# Shaping a minibinder against a phage protein

How can a small protein cover a greasy patch while accommodating the charges around it? The target here, a phage protein, offers a largely helical surface where leucines and aromatic rings lie alongside arginines and acidic residues. All structures and binding outcomes below are computed predictions, not assay results.

Target sequence: MTKFSLIPNPTFSATASIPRAGAEDGKLTFTFRHKTLEELRAMDERLQKAAEGKKAIVEPQADYLMEIVEGWALPDEFTRDNVIVLLQNYPRAFDSIGLAYTKELMGMREKN

Starting minibinder, 91 residues: MKKMSEEAKEIAREAAEVLIEDLDPRKPSELAGAGFSVIGLYGIMVGYATKEEVIRKLRRYLRVSKNMTSPEMKERREKIKKLLEELEKLE

This is the structural model for those sequences.
């Protein structure tokens, strides 16, 4: 049933396009948890506070992703440690994943 | 937390648009890894943030970007500085 419901499905899928050195973007599909705007605001404030006074914030970024991501389309197990590996190997992955989430949640699908 | 006035929301939206461009994954970024999220900035754009939250973000941007050398980054810093000053003047 595709009837509109006031309460959304708890998850949705979207694909991030992650820049890779020396290669085309990597496509990685995530299963995201649906969050309300208020929940997302609170998450963002936690990220900002955890980053206060720091320049390298891979661990706070991983914590943030563990809150909004339930899984990914990789053979590697979805765990906090493996999210850190992703972020260490692909420095722009955090922003790419956030963009994929935002485009799907807020209806800002890529144009052209 | 008090909601922003419509005037404050407009200033905040303009600032968020500037910062979102910095976070474009296909461009060099000074905000990458600095505690900013695309999700949080879009939340500001839709008006779902407090004035204090926005001011804190703009102050952090100015702090982490102070050593930026490109003309584009210097221009962004000046625009953000002006918007922050305007926002701080509002009640």
């Amino acid at each position: 049933m595709t009837k509109f419901s006031l309460i959304p499905n708890p998850t949705f899928s979207a694909t991030a396009s992650i820049p890779r050195a020396g290669a085309e973007d990597g496509k990685l599909t995530f299963t995201f948890r649906h969050k309300t705007l208020e929940e997302l605001r609170a998450m963002d404030e936690r990220l900002q506070k955890a980053a206060e006074g720091k320049k390298a914030i891979v661990e706070p970024q991983a914590d943030y992703l563990m809150e909004i991501v339930e899984g990914w389309a990789l053979p590697d197990e979805f765990t906090r440690d493996n999210v850190i590996v992703l972020l260490q190997n692909y420095p722009r992955a955090f922003d790419s994943i956030g963009l994929a989430y935002t485009k799907e949640l807020m209806g800002m699908r890529e144009k052209n | 937390m008090k909601k922003m006035s419509e005037e404050a929301k407009e200033i905040a939206r303009e600032a968020a648009e500037v910062l979102i461009e910095d976070l474009d994954p296909r461009k060099p970024s000074e905000l990458a890894g600095a505690g900013f999220s695309v999700i949080g900035l879009y939340g500001i754009m839709v008006g779902y943030a407090t004035k204090e939250e926005v001011i804190r973000k703009l102050r952090r941007y100015l702090r982490v970007s102070k050593n930026m050398t490109s003309p584009e980054m210097k221009e962004r810093r000046e625009k953000i500085k002006k918007l922050l000053e305007e926002l701080e003047k509002l009640e």

Each variant is built on and compared with the template, the best design so far. Substitutions are always in the binder, and target residues are identified as such.

## K57L

Can leucine stand in for a lysine in helix 3? K57L is predicted to bind more weakly. Lysine forms salt bridges with target D44 and E45 and rests against target Q48, which leucine only grazes. Losing the positive charge beside these acids probably explains the cost.

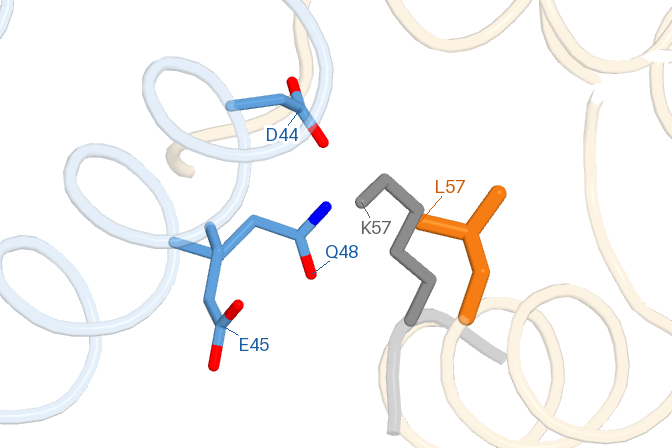
K57L beside target D44, E45 and Q48, with the old side chain gray, the new one orange and target residues blue. The close-ups each come from a single predicted structure, whose polar contacts are dashed; the text counts only contacts that most of the models share.

## P25E and R26Y

What happens when glutamate and tyrosine enter the loop after helix 1? Predicted binding is far weaker. In the template, P25 lies against target P19, D95, S96 and L99, while R26 pairs with target D25. The variant has no reliable placement, and the two effects cannot be separated.

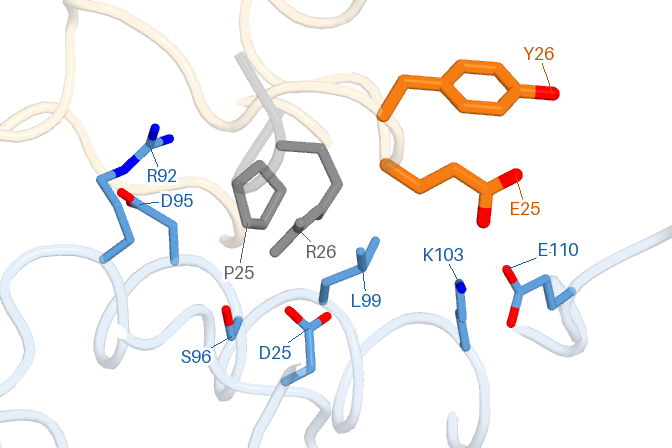
P25E and R26Y overlaid on the earlier design's pose, near target D25, R92, D95, S96 and L99.

## V38I and I39P

How do isoleucine and proline fare at the start of helix 2? This variant is predicted to bind more tightly and becomes the template. I38 keeps valine's contacts with target G98 and L99 and adds target D95 and T102. P39 retains target G98 and Y101 but gives up target L40 and Y64. Isoleucine's reach may help, as may proline's suitability for starting a helix, but neither is isolated here.

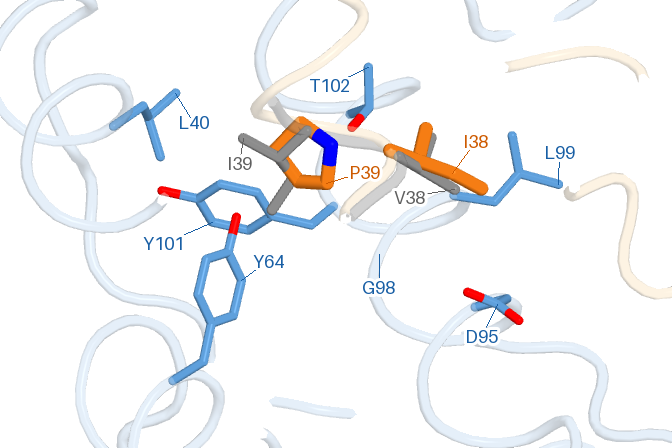
V38I and I39P among target L40, Y64, D95, G98, L99, Y101 and T102.

## K27Y

Does replacing a loop lysine with tyrosine matter? K27Y leaves predicted binding about the same, and the template stays. Both residues hydrogen-bond to target R92 through the backbone, which may make the side chain secondary.

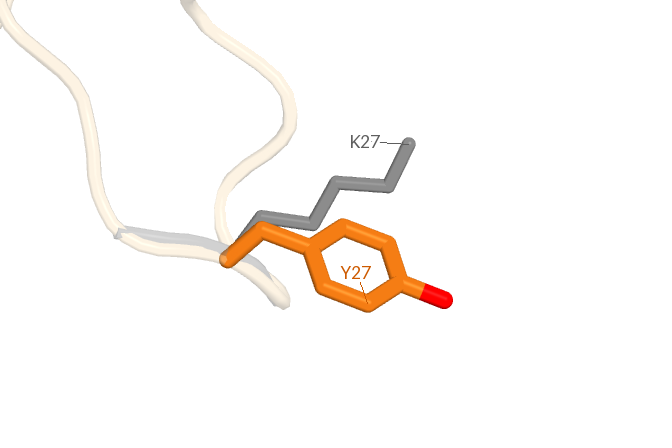
K27Y, with no target residue close enough to draw.

## F36T and I38D

What if a loop phenylalanine and the nearby helical isoleucine both turn polar? The variant is predicted to bind far more weakly, with no dependable binding geometry. F36 only brushes the target, whereas I38 nestles against target G98 and L99. Burying aspartate there could be costly, though F36T may also contribute.

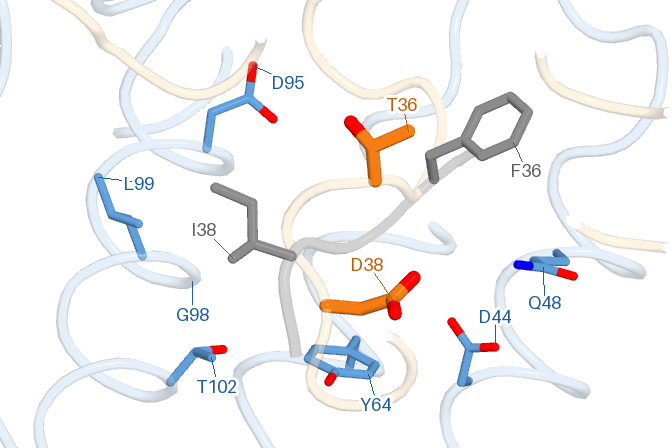
F36T and I38D near target Q48, D95, G98, L99 and T102.

## P39V

How does valine compare with proline early in helix 2? Modelled binding weakens with P39V. Valine keeps target G98 and trades target Y101 for L40, while binder I38 loses target T102. Proline may position its neighbour better than valine does.

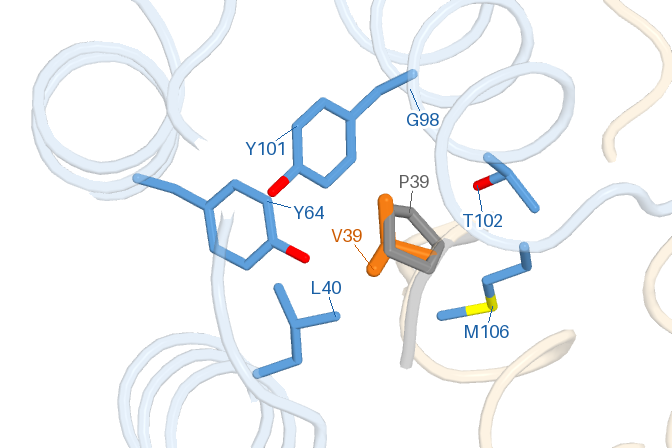
P39V near target L40, G98, Y101 and T102.

## Y48K

Can lysine replace the tyrosine between helices 2 and 3? Y48K is expected to bind more weakly. Tyrosine lies across target L37, E38 and R41, hydrogen-bonding to that glutamate. Lysine merely skims target R41, suggesting that a flexible charged chain cannot supply the ring's packing.

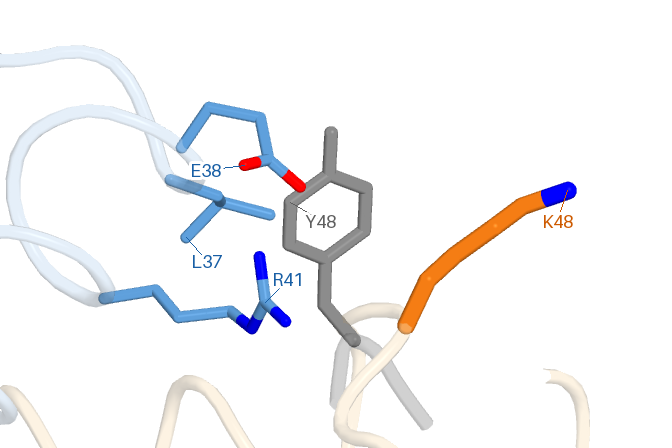
Y48K beside target L37, E38 and R41.

## G33M

What comes of giving a loop glycine a methionine side chain? Predicted affinity falls sharply. Glycine scarcely meets target I57 and Q61, while methionine packs against target I57, so the contacts do not explain the loss. The loop may need glycine's small size or backbone freedom.

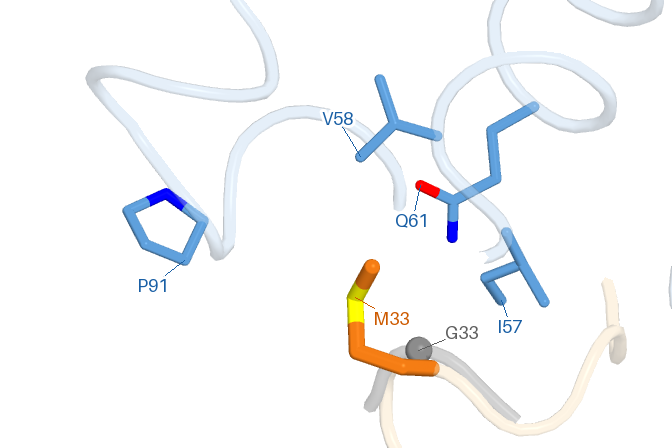
G33M near target I57, V58, Q61 and P91.

## D24G

And if glycine replaces the aspartate just after helix 1? D24G is predicted to bind far more weakly. Its backbone hydrogen bond to target R92 gives way to one from binder P25. P25 also loses target D95, and binder A32 loses target R92, so added flexibility may disturb the whole loop.

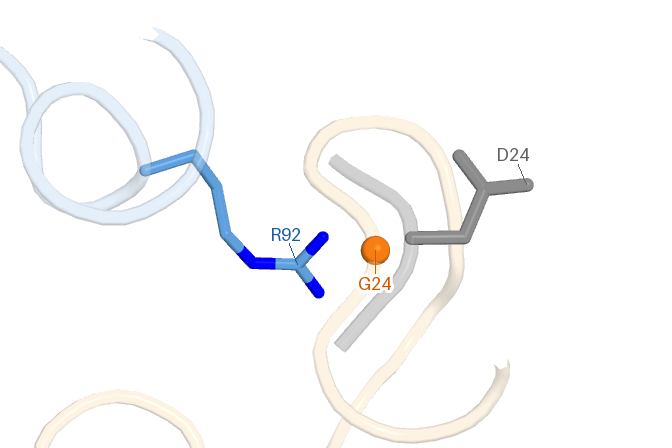
D24G beside target R92.

## F36K

How does the loop before helix 2 take a lysine? With F36K, predicted binding is much weaker and no trustworthy placement emerges. Phenylalanine makes only glancing contact with target L47, Q48, F94 and D95, too little to explain this. Its ring may support the loop's shape.

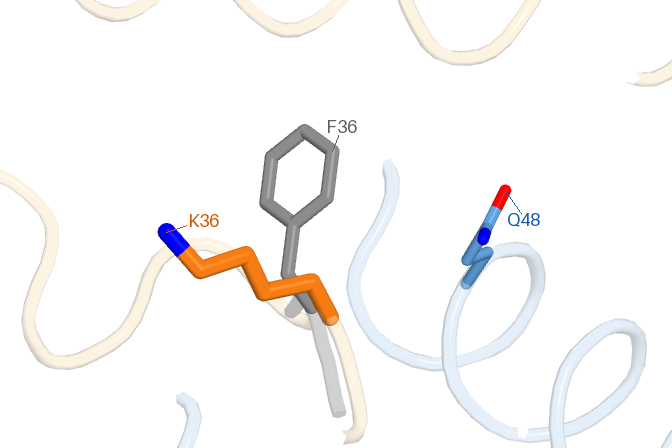
F36K beside target Q48.

## G43L

What does leucine do in place of a glycine in helix 2? G43L is predicted to bind more tightly and is carried forward. Glycine has no lasting contact, whereas leucine reaches target L37, L40 and R41, plausibly filling a nonpolar gap. Elsewhere, binder R60 gains hydrogen bonds to the backbone of target A51 and K54, while P39 loses target Y101.

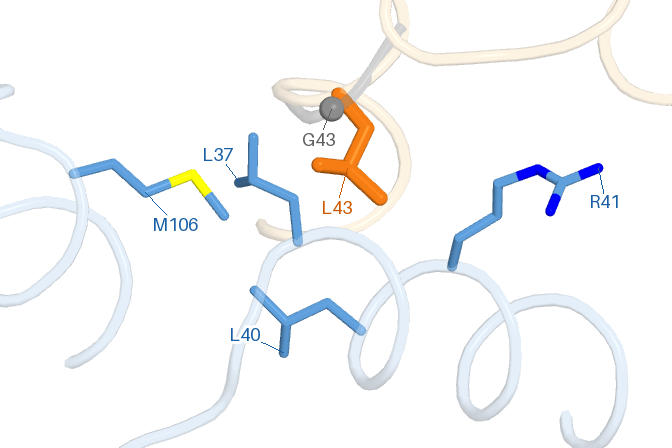
G43L among target L37, L40, R41 and M106.

## Y42F

Does the tyrosine in helix 2 need its hydroxyl? Predicted binding is essentially unchanged by Y42F, so the template keeps tyrosine. Either ring rests on target T102, M106 and M108, suggesting that the ring does the work. Binder I38 loses target D95, and R60 loses target K54, without evident cost.

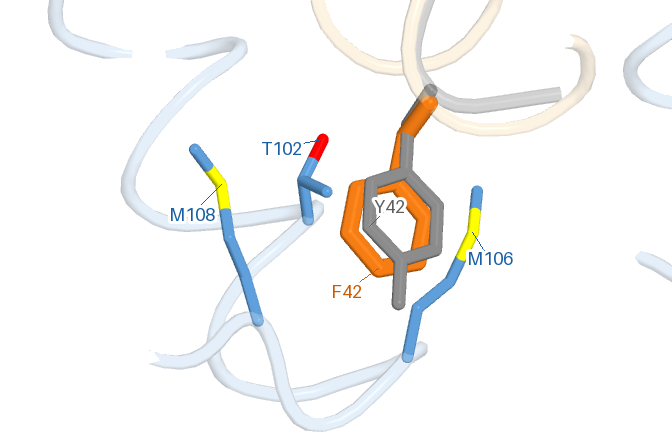
Y42F beside target T102, M106 and M108.

## K57G

What if position 57 in helix 3 loses its side chain altogether? K57G is predicted to bind far more weakly. The salt bridge to target D44 disappears, contact with target Q48 fades, and binder R26 no longer pairs with target D25. As with leucine, the missing charge probably matters, and glycine may also loosen the helix.

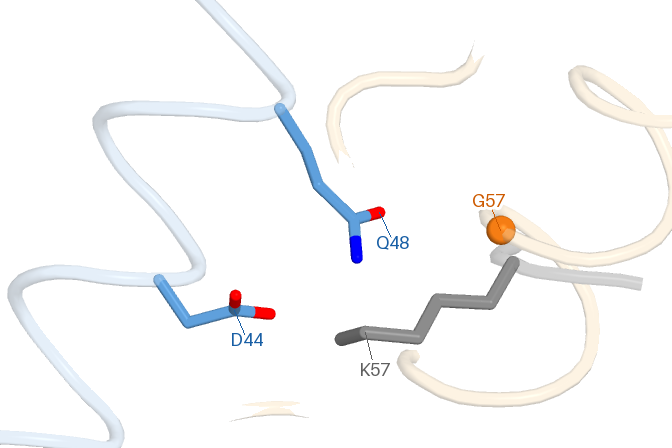
K57G near target D44 and Q48.

## A32P and S37E

How do proline and glutamate fit the loop leading into helix 2? Computed binding is far weaker. P32 loses alanine's contact with target R92. S37 hydrogen-bonds to target D44 and Y64 and tucks against target F94, whereas E37 bonds to target Q48 instead. Nearby contacts rearrange too. A longer, negative side chain may be unwelcome beside target D44, but proline could share the blame.

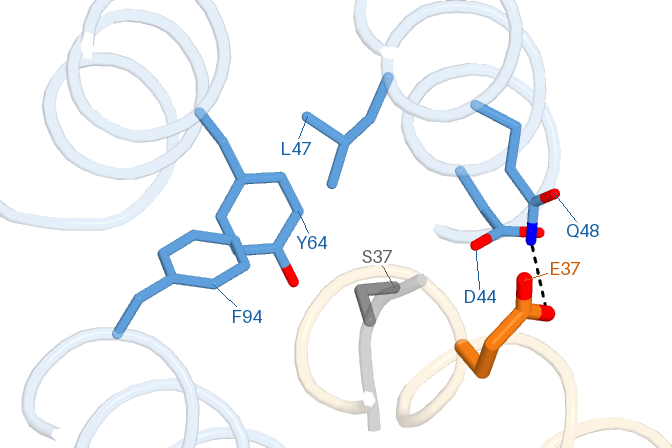
S37E near target D44, Q48, Y64 and F94.

## L23N

Can asparagine take over from leucine at the end of helix 1? Weaker binding is predicted for L23N. The backbone hydrogen bond to target R92 is lost, as are the contacts of binder P25 with target P19 and binder R26 with target D25. Leucine may help anchor the loop that follows.

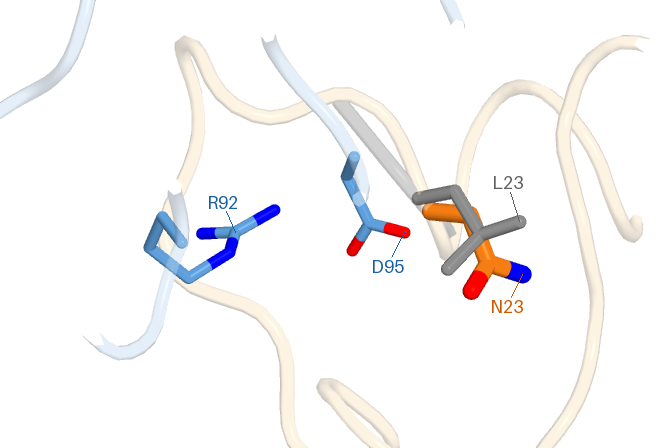
L23N near target R92 and D95.

## L31I

Does swapping a loop leucine for its isomer make a difference? L31I is predicted to bind more tightly and becomes the template. Neither residue touches the target consistently, and binder R60 loses its hydrogen bonds to the backbone of target A51 and K54, so contacts leave the gain unexplained. Branching nearer the backbone might steady the loop.

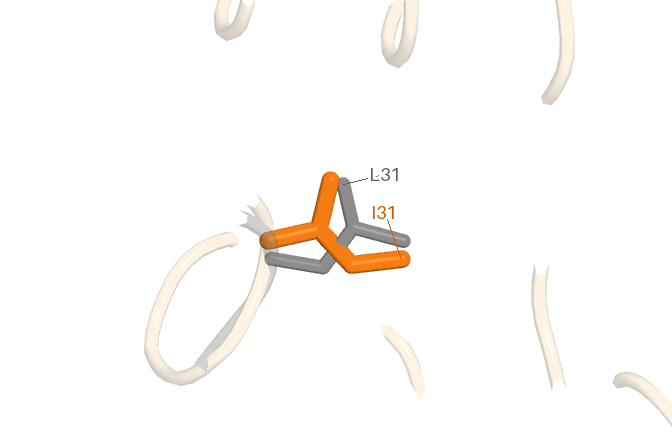
L31I, with no target residue near enough to show.

## The resulting design

The best design carries L31I, V38I, I39P and G43L. It is predicted to bind far more tightly than the start, with a confidently modelled interface.

Final sequence: MKKMSEEAKEIAREAAEVLIEDLDPRKPSEIAGAGFSIPGLYLIMVGYATKEEVIRKLRRYLRVSKNMTSPEMKERREKIKKLLEELEKLE

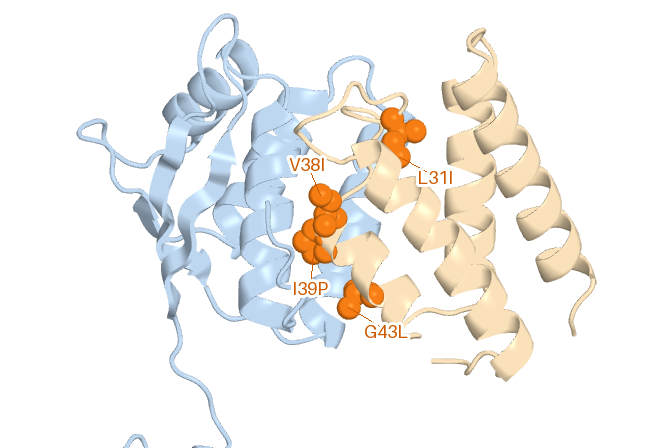
The final complex, with the target pale blue, the binder pale orange and side chains that differ from the start as orange spheres.

## What this target wants from a binder

The predictions favor a nonpolar face on helix 2: isoleucine at 38 over target G98 and L99, proline rather than valine at 39, an aromatic ring at 42, and leucine at 43 against target L37 and L40. Around it, they favor tyrosine at 48 across target E38 and R41, and a positive lysine at 57 facing target D44.

They also favor preserving the stretch whose backbone binds target R92, keeping L23 and D24, with I31, G33 and F36 farther along the loop. P25, R26, A32 and the small, polar S37 seem worth retaining, though that evidence comes from paired substitutions. Position 27 accepts lysine or tyrosine.

The models argue against charge at 36, and probably at 37 and 38, as well as bulk at 33 and glycine at 24 or 57. A loop residue that hardly touches the target can still matter greatly to predicted binding.